Fitting a nanobody to the charged tail of NtdC

The target was NtdC, a putative oxidoreductase of the NTD biosynthesis operon from Gammaproteobacteria, represented by a sequence that may be only part of the protein. Its site ran from a helix through a short, hydrophobic strand into a terminal loop, with acidic and basic side chains close together. A binder had to cover the nonpolar surface while accommodating charges of both signs. No affinities were measured, and all structures and outcomes here are computed predictions.

Target sequence: MIIGIVGCGGIARAHVNALCLNPLVTGLALYDVSPDNALQLSEISSLPVTNCQDLEQLAGVSSLFLDRGPFSGRH

Starting nanobody: QVKLQESGGGLVQPGGSLRLSCASSVPVSSLYRNGWYRQAPGKQRELVAGIYSSGSTRYADSVKGRFTISRDDAKNTVFLQMNSLTTEDTAVYYCNARVRRGNVYYNYWGQGTQVTVSS

Structure prediction before any mutation:
């Protein structure tokens, strides 16, 4: 399954590390309002990563997503 | 755990209308959000319209003023009324249900219904 992460700041690194060890996870989808945060987070992933342009692109490709961002607007 | 079944797709001429329906296996009023997404060949799945448990709605810019999402709680059904269709609206349309549990959001999908806008 593909797991989405919204908010790619420091705590998200622990989530990526855990998800990469989960055998049910086949890929990640990342979104952050600051694209550099998503890019930096993608670099530590051993799984394929889709860097998404917005939340709805992320939701469209993922089975579930975690909201870790400071801006929790309408999802 | 949420099962969704779309219907109402088909072939329509430009300028025409279609109404899509999505039957839910659970009360639609209990969901965080229902939505319609679409996927054209070679493109990623994109949000078309959403309706939240509060009744508030959201639309993609490309469909505002032409499409209307609604729900019928008694029928456990969500609708997408599509007017003034163009060939750019040709896609497989998917019903989506979103369930929130804390900071985790789960998405459930129907199998999709084809909408083709062609003369």
């Amino acid at each position: 399954m593909i797991i989405g992460i919204v908010g790619c700041g420091g705590i998200a690194r622990a989530h990526v590390n855990a998800l990469c060890l989960n055998p049910l996870v086949t890929g990640l989808a990342l979104y952050d309002v600051s694209p550099d945060n998503a890019l930096q987070l993608s670099e530590i992933s051993s799984l394929p990563v889709t860097n998404c342009q917005d939340l709805e692109q992320l939701a469209g490709v993922s089975s579930l997503f975690l909201d870790r961002g400071p801006f929790s607007g309408r999802h | 755990q949420v099962k969704l079944q779309e219907s109402g797709g088909g072939l329509v001429q430009p300028g025409g209308s279609l109404r899509l329906s999505c039957a839910s296996s659970v009360p639609v009023s209990s969901l965080y959000r229902n939505g319609w997404y679409r996927q054209a060949p070679g493109k990623q799945r994109e949000l078309v319209a959403g309706i939240y448990s509060s009744g508030s709605t959201r639309y993609a810019d490309s469909v505002k003023g032409r499409f209307t999402i609604s729900r019928d709680d008694a029928k456990n059904t969500v609708f997408l009324q599509m007017n003034s269709l163009t060939t750019e609206d040709t896609a497989v349309y998917y019903c989506n249900a979103r369930v929130r549990r804390g900071n985790v959001y789960y998405n459930y999908w129907g199998q999709g219904t084809q909408v083709t806008v062609s003369s």

Numbering is sequential along each chain rather than by an antibody scheme. Initially the binder's CDR3 lay along the target strand, with N103, Y105 and N107 forming backbone hydrogen bonds to target D67, F65 and S63. Binder R33, R58 and R98 formed salt bridges with target E56, while binder Y32 and Y52 touched target H75. Each mutant was built from, and compared with, the best design so far, called the baseline.

Together, R33F, S54D and N103R rendered the binder stickier toward the target in the prediction. In CDR2, D54 reached target R74 with a salt bridge that serine could not make. In CDR3, R103 kept the backbone bond to target D67, whereas F33 in CDR1 gave up the bridge to target E56. The new charge pair plausibly helped, although the mutations were not separated. All three entered the baseline.

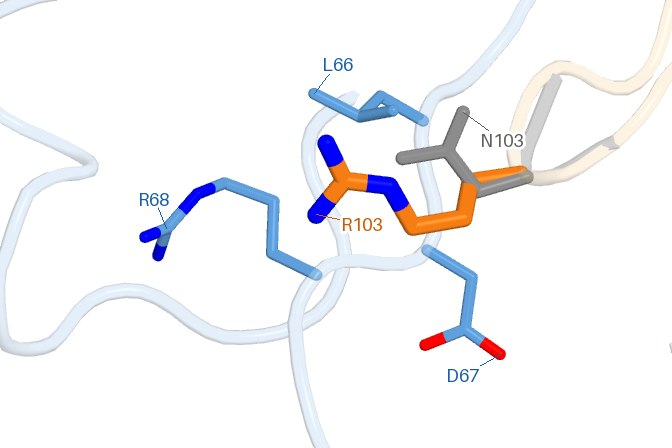
N103R beside target L66, D67 and R68, with the old side chain gray, the new one orange and target residues blue. The close-ups each come from a single predicted structure, whose polar contacts are dashed; the discussion ignores those that don't recur across predictions.

With Y52F and Y106R, the complex was predicted to be about as stable as before. F52 still rested against target R74 and H75, and R106 against target L64, suggesting that neither tyrosine hydroxyl was essential. The baseline was unchanged.

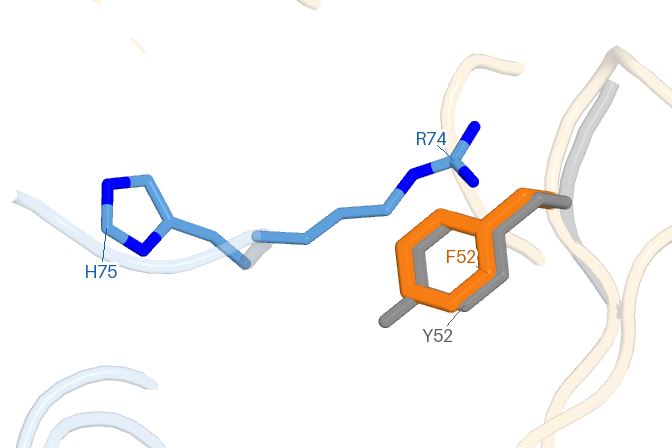
Y52F with target R74 and H75.

The combination Y52N, R58Q and R98S greatly reduced predicted binding and was discarded. It removed the ring lying against target R74 and H75, an arginine paired with target E56, and another touching target F65 and H75. The mutant could not be placed reliably, so no single loss could be blamed.

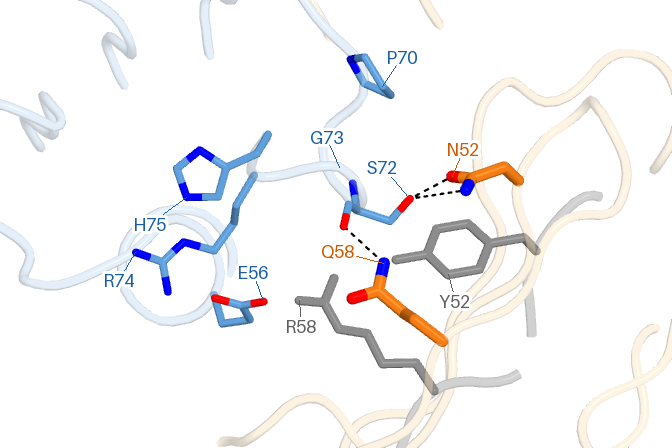
R58Q and Y52N near target E56, R74 and H75.

R103P and Y105R left the binder less sticky by computation and were not kept. Both positions retained their backbone bonds, and R105 added a salt bridge to target D67, but binder R98 lost its hydrogen bond to target H75. Proline may have constrained the loop, or arginine may have been a poor substitute for a ring against target F65.

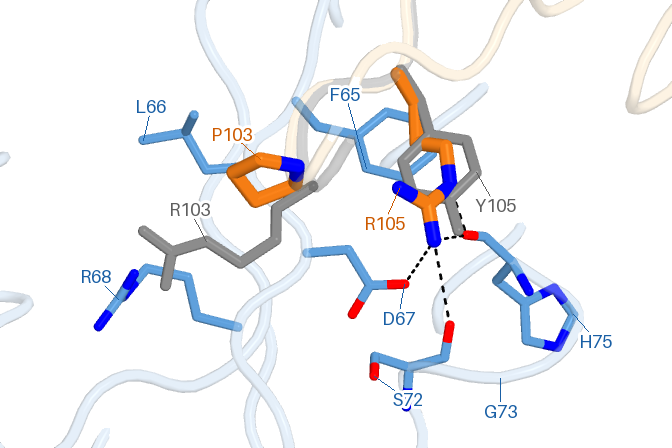
Y105R and R103P near target F65, D67 and H75.

S56W with Y106V gave a complex of essentially unchanged predicted stability. Binder W56 leaned against target R74 where serine had hydrogen-bonded, and V106 only grazed target L64, which tyrosine had covered. Either both positions were tolerant or the effects cancelled. The baseline stood.

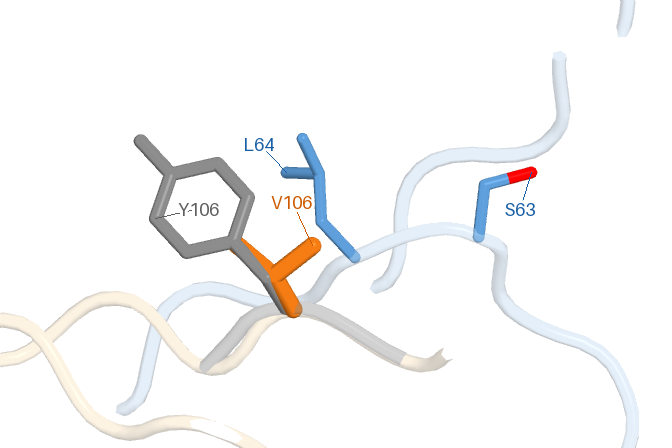
Y106V beside target S63 and L64.

V104D alone boosted predicted binding. Valine had only brushed the target strand, whereas aspartate lay against target L66 and formed a salt bridge with target R68. Next door, binder R103 gained a bridge to target D67 and a hydrogen bond to the backbone of target G69. The adjacent binder charges now mirrored those of the target, a likely reason for the gain. D104 was carried forward.

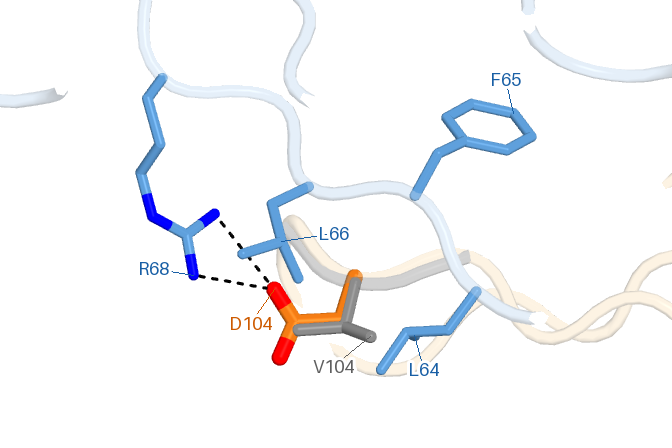
V104D with target L64, F65, L66 and R68.

F33R, G102D and D104V made the binder less sticky in the model. R33 recovered its bridge to target E56 and D102 found no lasting partner, while valine gave up the bridge to target R68. Binder R103 also lost its pairing with target D67, supporting the idea that the neighboring bridges worked together. The mutant was set aside.

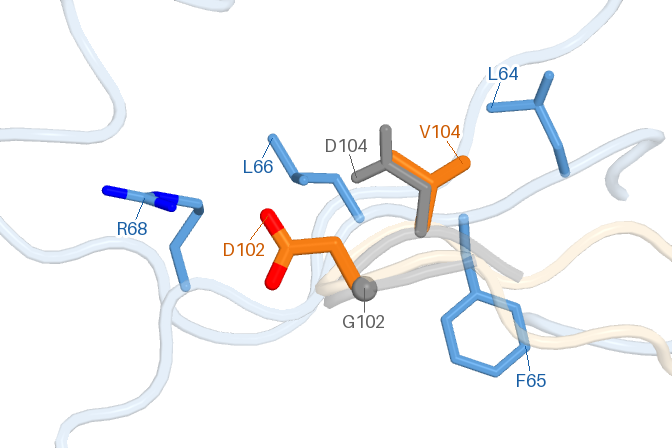
D104V and G102D near target L66 and R68.

On acquiring N107V, the binder formed a complex predicted to be about equally stable. Asparagine's hydrogen bonds to the backbone of target A59 and S62 gave way to nonpolar contact with target F65, and the backbone bond to target S63 survived. The exchange seemed an even one, and asparagine stayed.

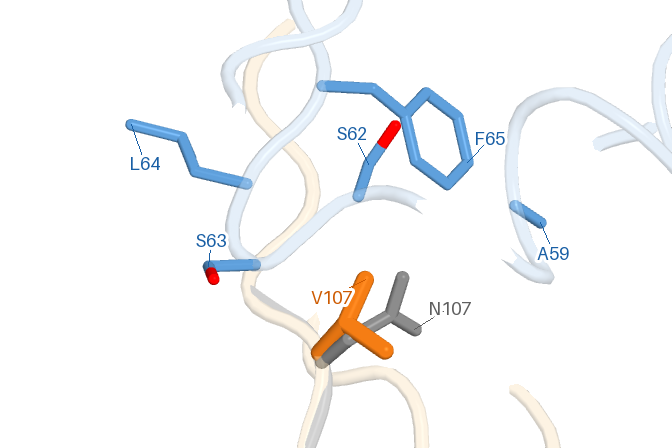
N107V among target A59, S62, S63 and F65.

F33R paired with S56I strengthened predicted binding. Arginine restored the salt bridge to target E56, and framework Y37 regained a hydrogen bond to the same glutamate. Binder I56 only skimmed target R74, losing serine's hydrogen bond, so the contacts pointed to R33 as the likelier contributor. Both joined the baseline.

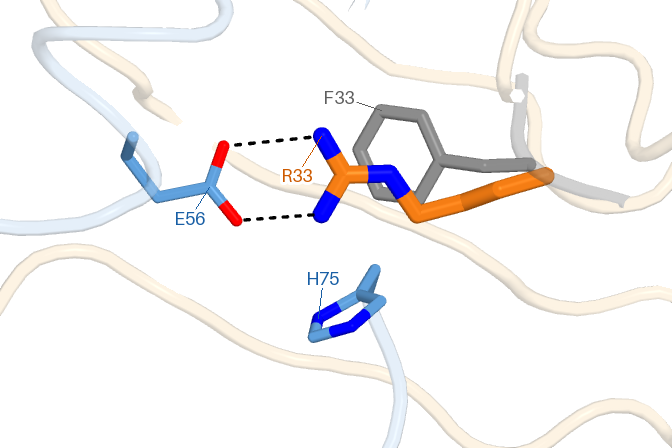
F33R with target E56 and H75.

Y105A and Y106L rendered the binder far less sticky in the prediction and were dropped. L106 still touched target L64, but A105 reached only target F65, where tyrosine had also met H75. Binder R103 lost its backbone bond to target D67. Since position 106 had tolerated other residues, the missing ring at 105 was the more probable cause.

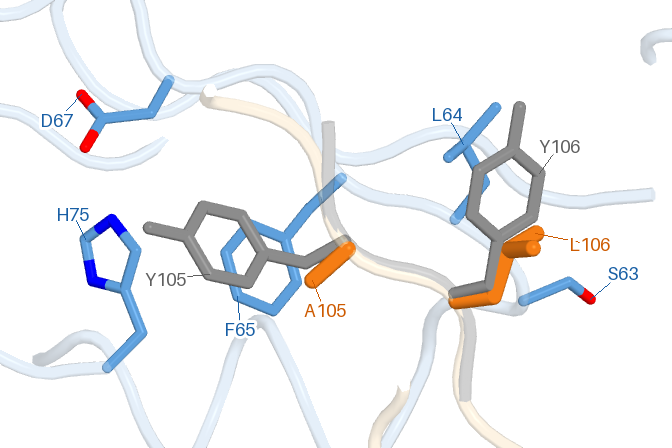
Y105A and Y106L near target L64, F65 and H75.

With D104K and Y105W, the modelled complex was much less stable. Tryptophan preserved tyrosine's contacts, but lysine could not pair with target R68. Binder R103 lost its bridge to target D67 and sat close to the like charge of R68. The charge reversal offered the simpler explanation, though tryptophan's bulk could not be excluded. Neither was retained.

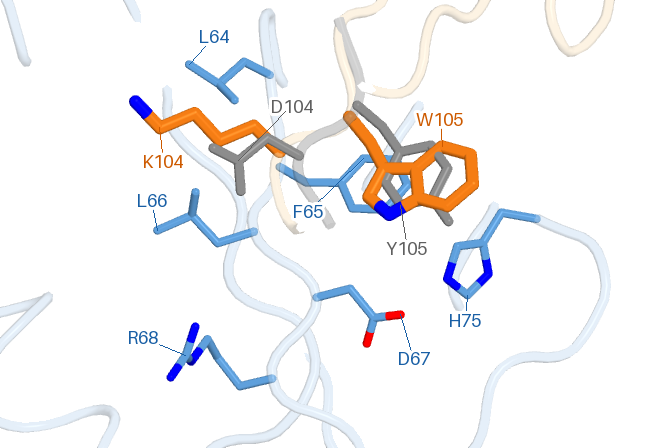
Y105W and D104K near target F65, D67, R68 and H75.

Y52Q, R58S and R103N sharply reduced predicted binding. Q52 left target R74 and H75, S58 lost a marginal contact with R74, and N103 kept only the backbone bond to target D67. The bridge from binder D54 to target R74 also disappeared. With both CDR2 and CDR3 disturbed, the loss could not be apportioned, and the baseline held.

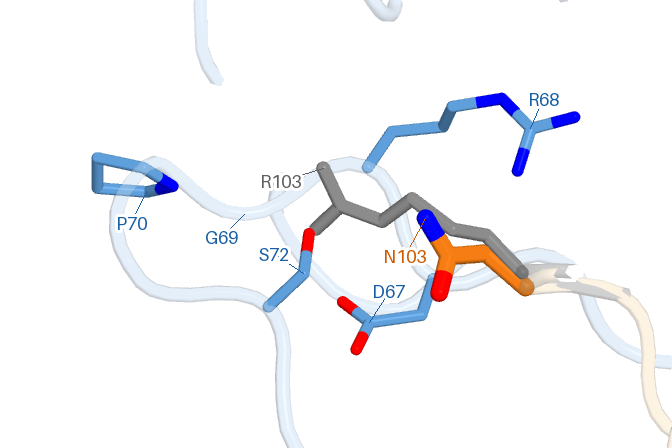
R103N beside target D67, R68 and G69.

T57D together with N107V made the binder stickier by computation. V107 again traded side-chain hydrogen bonds for contact with target F65, and framework W109 gained a hydrogen bond to the backbone of target S62. Neither residue at binder position 57 touched the target steadily, and N107V alone had been neutral on an earlier baseline, so the contacts did not clearly explain the gain. Both were adopted.

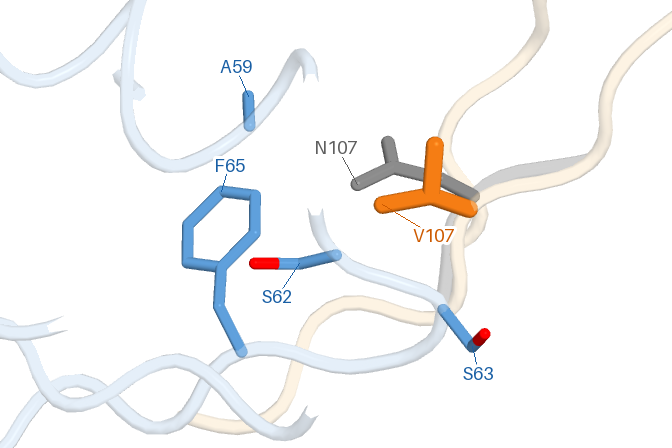
N107V with target A59, S62, S63 and F65.

D57T, R103N and V107N gave a complex predicted to be far less stable. Besides undoing the preceding mutations, this removed the salt bridge to target D67 and the hydrogen bond to target G69. Binder R98 also lost its bridge to target E56. The mutant was rejected.

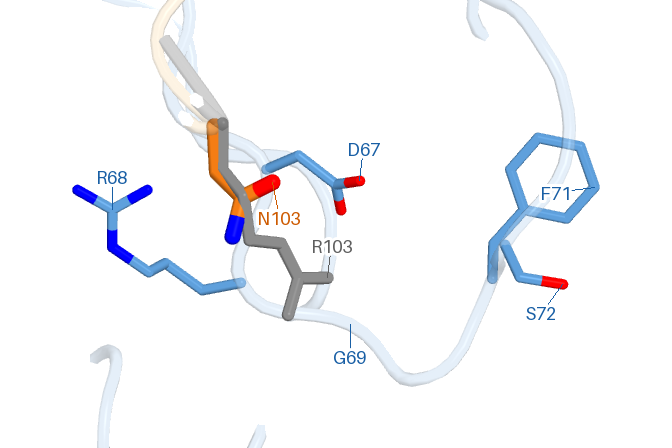
R103N near target D67, R68, G69 and S72.

R98L, D104H and V107I greatly weakened predicted binding and were not kept. The first two removed charges paired with target E56 and R68, and the third enlarged a side chain lying against target F65. No dependable arrangement of the complex emerged, so the new contacts were unknown.

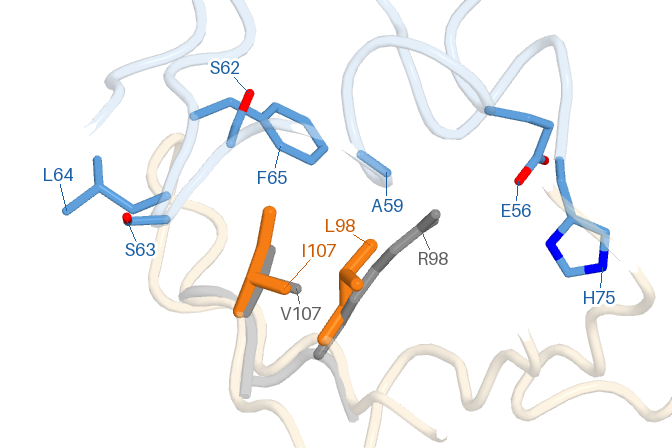
V107I and R98L near target E56, S63, F65 and H75.

R103N and V107N, with binder D57 left in place, rendered the binder much less sticky in the model. N103 found hydrogen bonds to target R68 and S72 but lacked the bridge to D67, while N107 gave up contact with target F65. Given the earlier even exchange at 107, losing R103 probably mattered more. The baseline remained.

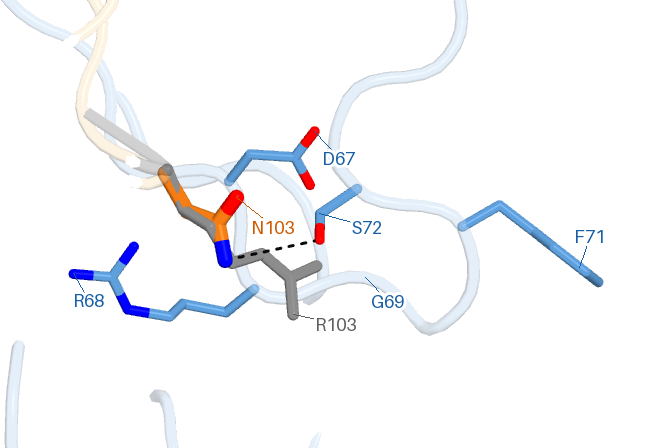
R103N with target D67, R68 and S72.

With Y32T and R100Y, the predicted stability of the complex fell steeply. In CDR1, threonine lost tyrosine's packing and hydrogen bond with target H75. Y100 engaged target D67 and G73, where arginine had made no steady contact, but binder R103 lost its bridge to D67, perhaps through competition. Both mutations were discarded.

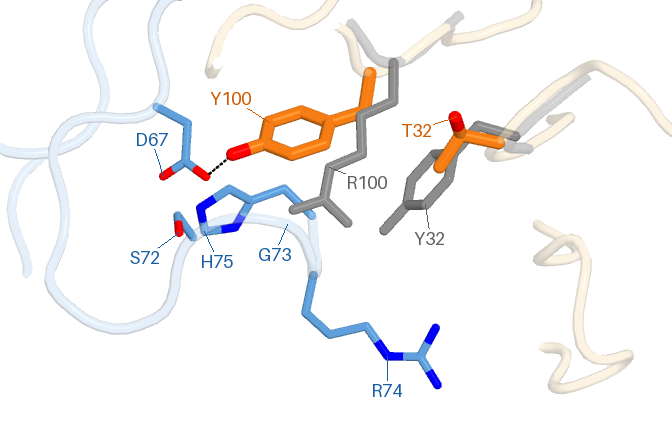
R100Y and Y32T near target D67, G73 and H75.

Y52L and R58Y greatly reduced predicted binding, leaving no trustworthy model of the complex, and were set aside. Binder R58 had been only lightly in touch with target R74, whereas Y52 had covered R74 and H75. Of the replacements at 52, only phenylalanine had appeared in a tolerated mutant, suggesting a need for a ring, although the others always came with a mutation at 58.

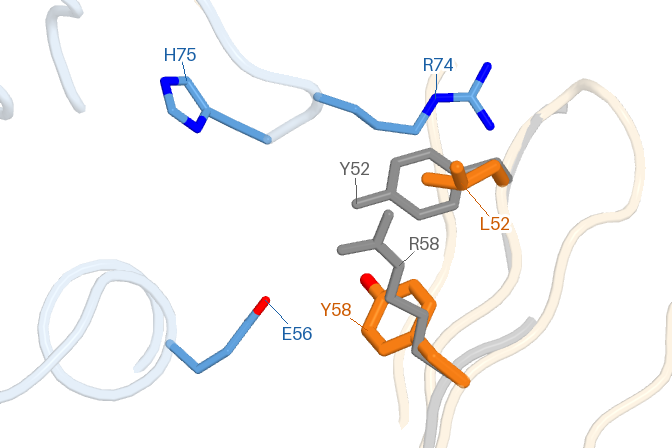
R58Y and Y52L, laid onto the baseline's pose, near target E56, R74 and H75.

R98L alone made the binder far less sticky in the prediction and was rejected. Leucine kept contact with target F65 and reached A59, but could supply neither the salt bridge to target E56 nor the hydrogen bond to H75. Binder Y32 also lost its hold on H75. Arginine apparently tied the target's helix, strand and tail together in a way a nonpolar side chain could not.

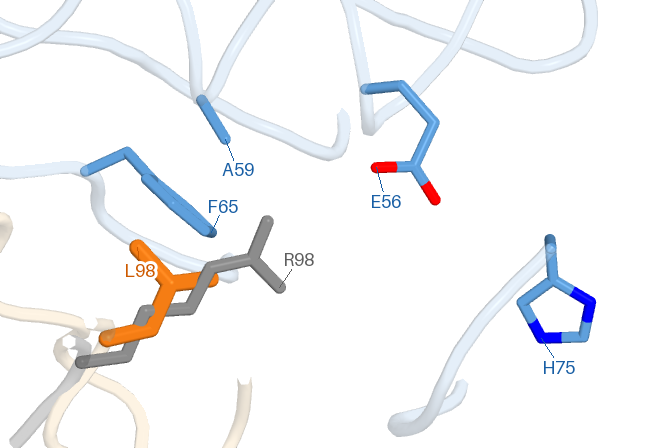
R98L among target E56, A59, F65 and H75.

The best design was therefore the baseline reached with T57D and N107V, which differed from the start by S54D, S56I, T57D, N103R, V104D and N107V. It was predicted to bind far better than the starting nanobody, with a confidently modelled interface.

Final nanobody: QVKLQESGGGLVQPGGSLRLSCASSVPVSSLYRNGWYRQAPGKQRELVAGIYSDGIDRYADSVKGRFTISRDDAKNTVFLQMNSLTTEDTAVYYCNARVRRGRDYYVYWGQGTQVTVSS

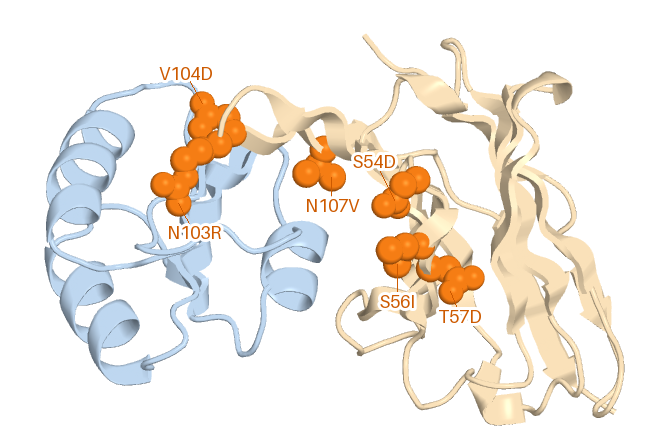
The final complex, with the target pale blue, the binder pale orange and side chains that differ from the start as orange spheres.

The predictions favored a CDR3 that paired its backbone with the target strand and matched the surrounding charges. The clearest preferences were arginine at binder position 98, reaching target E56 and H75, and aspartate at 104, facing target R68. Evidence from combined mutations also favored R103 opposite target D67, R33 opposite E56, D54 opposite R74, and aromatic rings at binder positions 32, 52 and 105 around target H75, R74 and F65. Binder positions 56, 106 and 107 appeared more permissive. The changes to avoid were a nonpolar residue at 98 and, less certainly, a positive charge at 104, loss of the charge at 103, or removal of those rings.